Binder design against EGF domain-specific O-linked N-acetylglucosamine transferase

The target is EGF domain-specific O-linked N-acetylglucosamine transferase, with the sequence: ISECYSEGMFRAFSQHVLHRLNIPQAGPKEGRVRVTLLARSTEYRRILNQVELVNALKTVPLLEVNVVDYKFKDVPFLVQLRITHNSDIFIGMHGAGLTHLLFLPDWAVIFELYNCQDESCYRDLARLRGIRYVTWQKMDKVLPQDKGHHPTIGDHPKFTNYSFDVGEFMHLVLEAADYVTHHPKWRRRSLHDEL

The starting minibinder is: DEELLKELEAVFEIDDDDEDDEKNNRERLFGLILKHAKAYAKEYREKGDEEEFFEEAKELFRWVSKDANANREFSDDIIEKFLR

Computed backbone of the complex, before any changes:
Amino acid sequence: ISECYSEGMFRAFSQHVLHRLNIPQAGPKEGRVRVTLLARSTEYRRILNQVELVNALKTVPLLEVNVVDYKFKDVPFLVQLRITHNSDIFIGMHGAGLTHLLFLPDWAVIFELYNCQDESCYRDLARLRGIRYVTWQKMDKVLPQDKGHHPTIGDHPKFTNYSFDVGEFMHLVLEAADYVTHHPKWRRRSLHDEL
Amino acid sequence: DEELLKELEAVFEIDDDDEDDEKNNRERLFGLILKHAKAYAKEYREKGDEEEFFEEAKELFRWVSKDANANREFSDDIIEKFLR
């Protein structure tokens, strides 16, 4: 039952990488929850109403919103790490970009917007890293563009794009923000400014 | 650290719409974590946390294998011999 949170293998790996690559934690700051939305310009798993979701996020003064697409040609990996490590809520569609959850701060939330029926991949990675995991639950409030078809692989929910109900999206984000701001490590760090 | 950065870039610079790239991503991450985990094995042993280290390594093996149709877990015996 002993819990060695700072000494787990996945966390130790994350801290090792961040230290060796000189990626500092620049926050948190009281009254500002840093929200990163990982955009996609790929054929599949794009957020069709992304502008609407971002606009809703920006109506909330607590939230500092950053929209990024981790394309290596445009955003070098070190820059990606700096953005990720300085995110309190990291939002994205199911995809390998969510492996970045390893480098989130301990108080963070990973919001896999829709897991595309691959329920365990990033949920389990988040558990192993010790990061709070959130994913869409109300399937009647997410709308696929089509049934999801790949010309050579076949049908699967990951082979289409999605629109999300703004109200439910904001509910989940604000719930995540509440978790973040009440996390002991967030409160301790924001009061002491240990940058 | 050029070598660490290149190793990480290989894990994270993938085509997310490519099914083989997703599988390769997990395998590459597994290898990278294990490579550096051996550097930490001494610390775990000194703190009496060796069993926790072993259990986490078993979870990593399970995570890597989850996209396979066969739901076989790696033998605890094999995992233990690798980590000891």

Every structure and every change in binding described here is computed, not measured.

1. In silico, the I33M variant's affinity is on par with that of the incumbent, the best design so far and for now the starting sequence. In the binder's second helix, I33 packs against the target's M9, F10 and F13, and methionine reaches the same residues. This greasy patch appears to accept either a branched or a flexible hydrophobic side chain. The mutation is not kept.

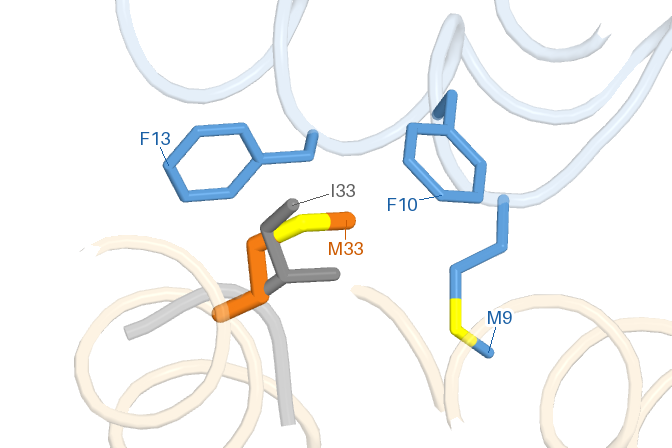
Close-up of I33M beside target M9, F10 and F13, with the old side chain gray, the new one orange and the target's residues blue. The close-ups each come from a single predicted structure, whose polar contacts are dashed; the discussion ignores those that don't recur across predictions.

2. The predicted outcome of F12L is a loss of binding. From the binder's first helix, F12 lies against target F77, T99, H100 and F103. Leucine misses H100, and the nearby binder residues E13 and I14 lose touch with target F72 and A96. Being hydrophobic is apparently not enough here, and the site probably favors the size and flat face of a ring. F12 stays.

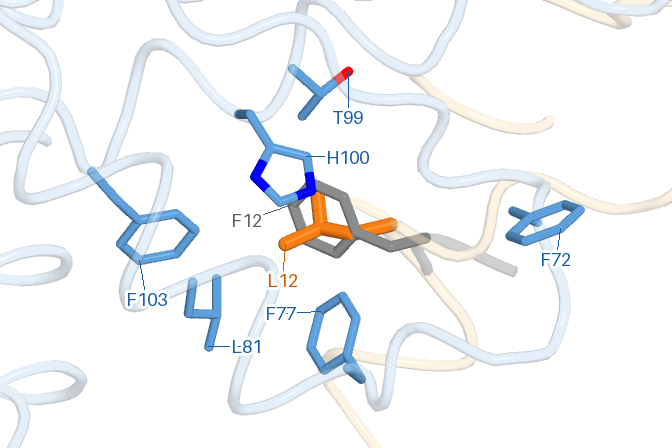
Close-up of F12L with target F72, F77, T99, H100 and F103.

3. Relative to the incumbent, L8K/F12T makes the modelled interaction far weaker. Binder L8 sits a helical turn from F12 and packs on target V17 and F77. The variant has no reliably predicted placement on the target, so its contacts cannot be read. Putting a charge and a small polar group on this hydrophobic face is a plausible cause, though the two effects cannot be separated. Both mutations are dropped.

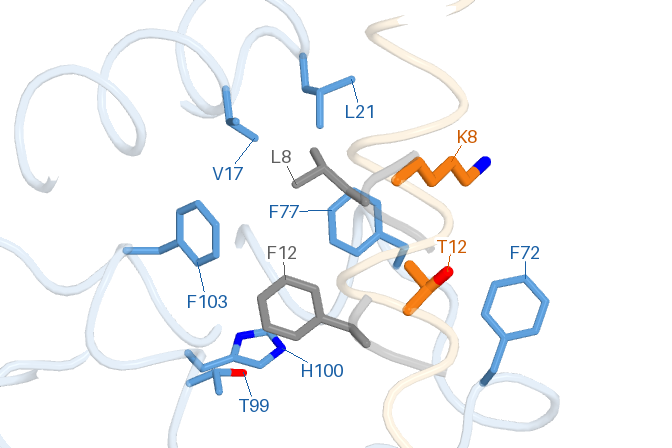
Close-up of L8K/F12T with target V17, L21, F77, H100 and F103.

4. In silico, the F12K/K47R variant's affinity falls far below the incumbent's, and again the complex cannot be modelled with confidence. K47, in the binder's second helix, only grazes target E7, and arginine preserves its charge. The likelier culprit is F12K, which brings a charge to a largely aromatic site, but this pair does not isolate it. Neither is kept.

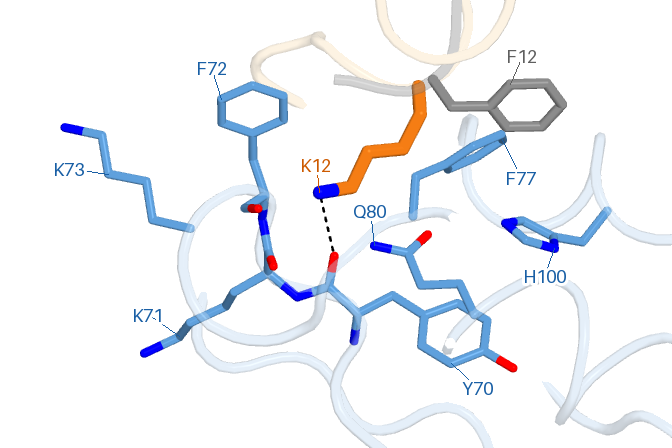
Close-up of F12K with target F72, F77 and H100.

5. The computed outcome of E56D is no real change in binding. E56, in the binder's third helix, packs on target G8 and M9 and hydrogen-bonds to the M9 backbone. The shorter aspartate loses G8 but retains both interactions with M9, which suggests that the extra reach matters little. The incumbent stands.

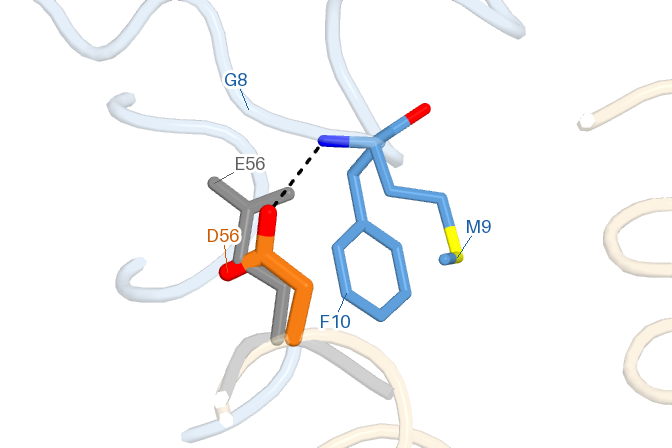
Close-up of E56D with target G8, M9 and F10.

6. Relative to the incumbent, F12N/E19D makes the predicted interaction weaker. Asparagine touches target F77 and H100 and hydrogen-bonds to the H100 backbone, but gives up T99 and F103. In the binder's second helix, E19 forms a salt bridge with target K158, whereas D19 pairs with target R45 and merely packs on K158. The binder also shifts on the target. Lost aromatic packing would fit the earlier results at position 12, although E19D may contribute. The pair is discarded.

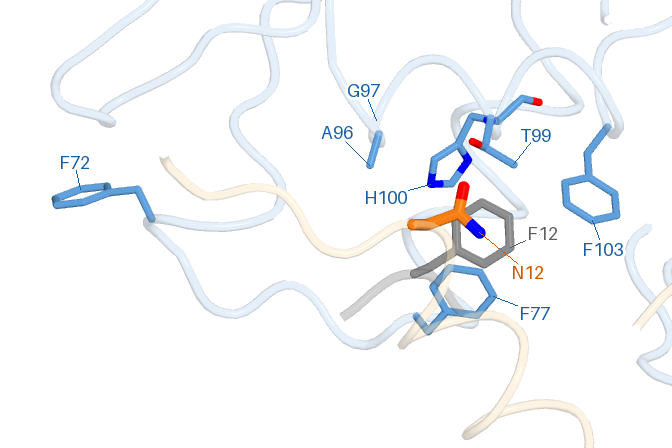
Close-up of F12N with target F77, T99, H100 and F103.

7. In silico, the N25Q/A57M variant's affinity improves on the incumbent's. N25, in the binder's second helix, hardly reaches target A96 and T99. Glutamine, one carbon longer, packs on both and hydrogen-bonds to T99 and the A96 backbone. In the third helix, methionine turns alanine's glancing contact with target M9 into real packing. Each mutation seems to close a gap with suitable chemistry, and either or both could supply the gain. This variant becomes the incumbent.

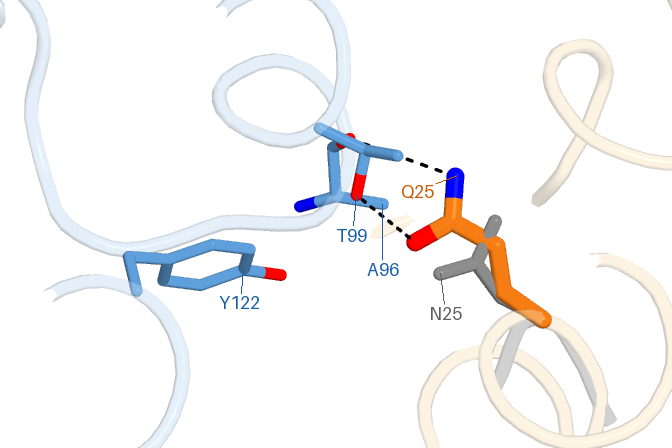
Close-up of N25Q with target A96, T99 and Y122.

8. The predicted outcome of I33M/E52K is a gain in binding. M33 packs on target F10 and F13 but lacks isoleucine's contact with M9, which binder Y40 now touches. In the binder's third helix, E52 has no lasting contact with the target, while lysine hydrogen-bonds to the backbone of target S6. Since I33M alone was neutral, E52K is the likelier contributor, though that test used an earlier incumbent. Both mutations are carried forward.

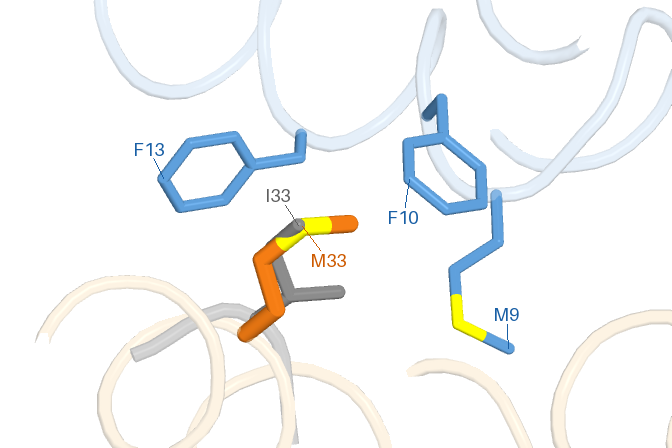
Close-up of I33M with target M9, F10 and F13.

9. Relative to the incumbent, E13I/F53E makes the modelled interaction weaker. In the loop after the binder's first helix, isoleucine keeps glutamate's contact with target F72 and adds F77, but neighboring binder F12 loses target F72 and H100. In the third helix, F53 packs on target M9, which glutamate scarcely touches. Uncovering that methionine, disturbing F12, or both may outweigh the new packing. Neither mutation is kept.

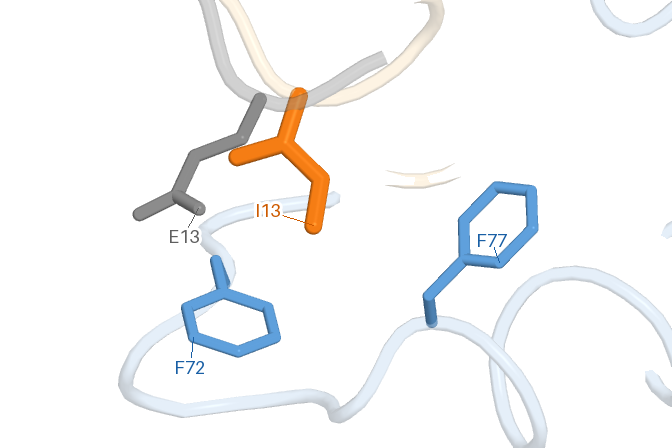
Close-up of E13I with target F72 and F77.

10. In silico, the L5Q/K47E variant's affinity declines relative to the incumbent. Glutamine still touches target L78 from the binder's first helix, but a polar amide is probably a poorer partner for it than leucine. Binder K47 by now packs on target Y5, and glutamate has no consistent contact there. Either change could be responsible, and both are dropped.

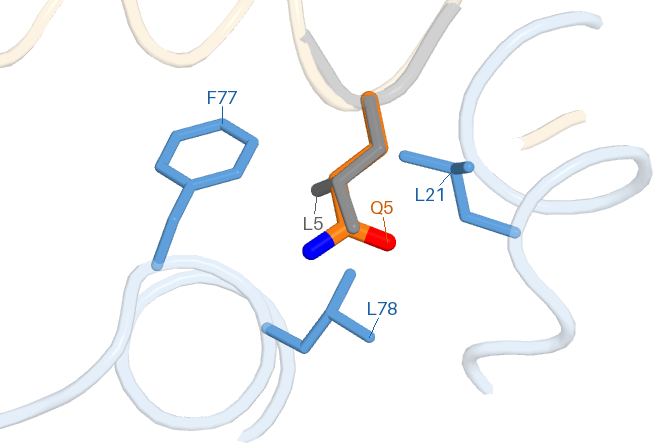
Close-up of L5Q with target L21, F77 and L78.

11. The computed outcome of F53M/E56D is a loss of binding. Methionine does not maintain the packing of binder F53 on target M9, while D56 again holds M9 and loses target G8. E56D was neutral in an earlier background, so suspicion falls mainly on F53M. Together with trial 9, this suggests that position 53 needs a broad ring to cover M9. The incumbent is unchanged.

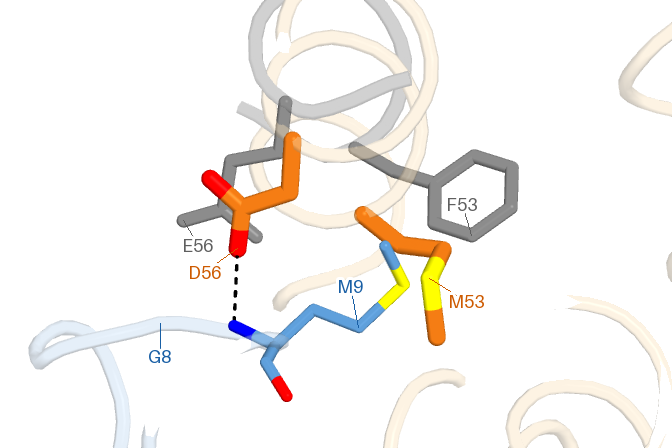
Close-up of F53M/E56D with target G8 and M9.

12. Relative to the incumbent, R26Q/K47L makes the predicted interaction weaker. At position 26 in the binder's second helix, arginine and glutamine alike only brush target C121. Leucine at 47 loses lysine's packing on target Y5, and binder F53 comes away from target M9. The Y5 contact also vanished in trial 10, hinting that it is useful, but K47 has never been mutated alone. The pair is discarded.

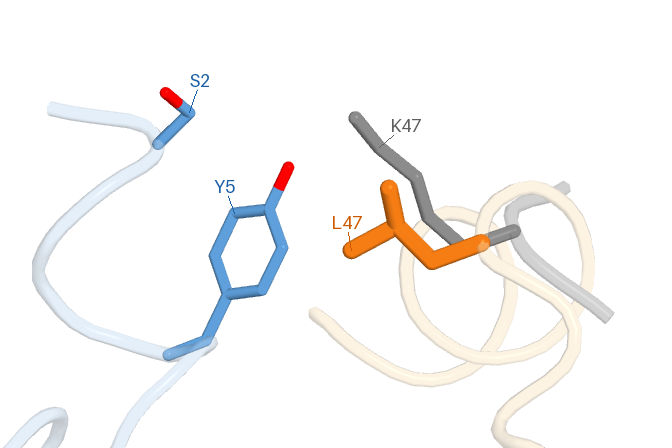
Close-up of K47L with target S2 and Y5.

13. In silico, the E19D/E43D variant's affinity roughly matches the incumbent's. Both mutations shorten an acid in the binder's second helix. D19 preserves the salt bridge with target K158 but no longer packs on target I153, and D43 loses glutamate's contact with target Y5. These bits of packing seem dispensable, and the result points further toward F12N as the problem in trial 6. Neither mutation is adopted.

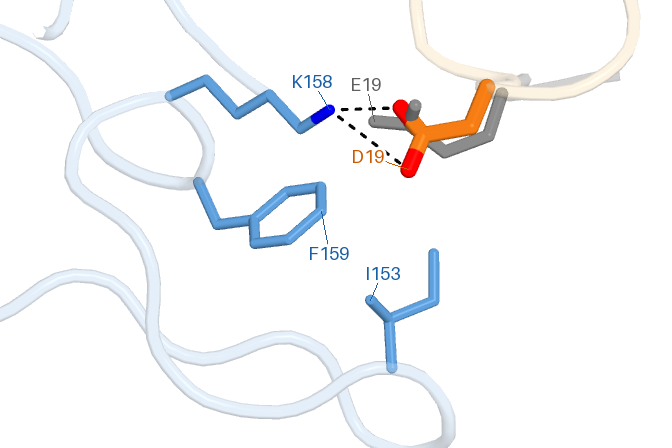
Close-up of E19D with target I153, K158 and F159.

14. The predicted outcome of Y40L is a gain in binding. In the binder's second helix, Y40 packs on target M9 and A12 and hydrogen-bonds to the backbone of target A12 and F13. Leucine only skims target C4, Y5 and A12, so its own contacts do not explain the gain. Perhaps removing the bulky ring lets the helices settle, since binder H36 now packs on target A12 and binder W63 trades target C121 for L128. Y40L joins the incumbent.

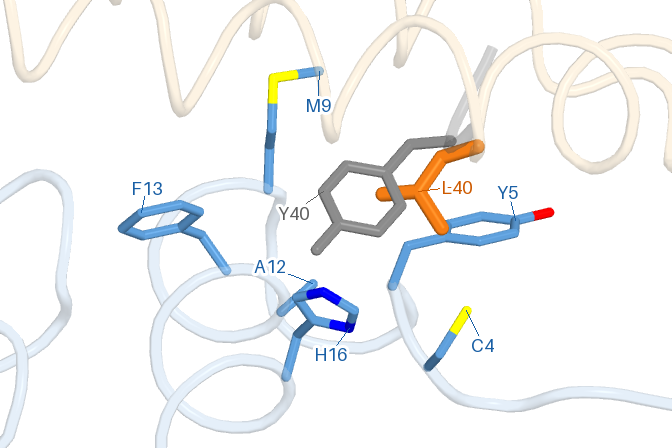
Close-up of Y40L with target C4, Y5, M9, A12 and F13.

15. Relative to the incumbent, E22F makes the modelled interaction far weaker. E22, in the binder's second helix, sits near the like charge of target D118. Phenylalanine removes that repulsion and packs on target H94, G95 and A96, but binder D17 loses its salt bridge with target R45. The ring may crowd the place where the binder's acidic loop docks, so added contact need not mean a better fit. E22 stays.

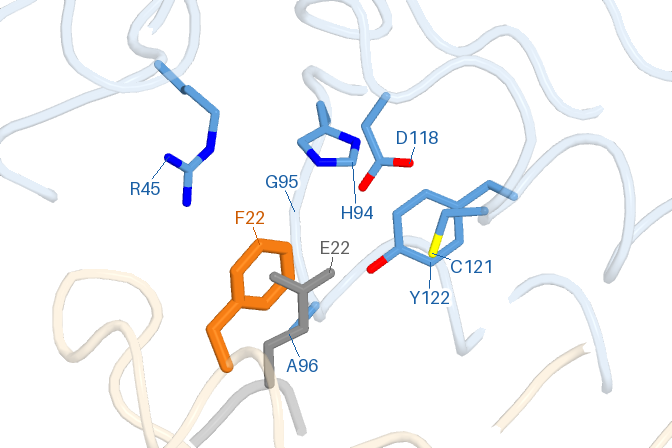
Close-up of E22F with target R45, H94, G95, A96 and D118.

The best design is the one from trial 14, carrying N25Q/I33M/Y40L/E52K/A57M. It has a confidently modelled interface and is predicted to bind far better than the starting design. Its sequence is: DEELLKELEAVFEIDDDDEDDEKNQRERLFGLMLKHAKALAKEYREKGDEEKFFEEMKELFRWVSKDANANREFSDDIIEKFLR

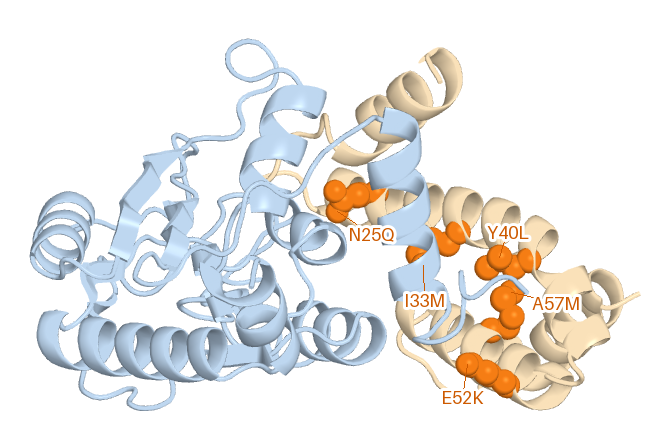
The whole final complex, with the target pale blue, the binder pale orange and the side chains that differ from the start as orange spheres.

The predictions favor a binder that covers two hydrophobic regions of this target. Around target F77, H100 and F103, the clearest preference is phenylalanine at binder position 12, supported by leucines at 5 and 8. Around target M9, F10 and F13, they favor isoleucine or methionine at 33 and probably phenylalanine at 53. Leucine is preferred to tyrosine at 40.

Polar side chains appear useful where they reach a partner. Binder Q25 hydrogen-bonds to target T99, and binder K52 to the backbone of target S6. Like M57 against target M9, each arrived in a successful pair, so individual credit is uncertain. Either acid seems to serve at binder positions 19 and 56. Binder D16 and D17, never mutated, form salt bridges with target R40 and, for D17, R45.

The predictions argue against smaller or polar residues at binder position 12, polar or charged ones along the same helical face, and a bulky ring at 22. More tentatively, they disfavor giving up the contact between binder K47 and target Y5.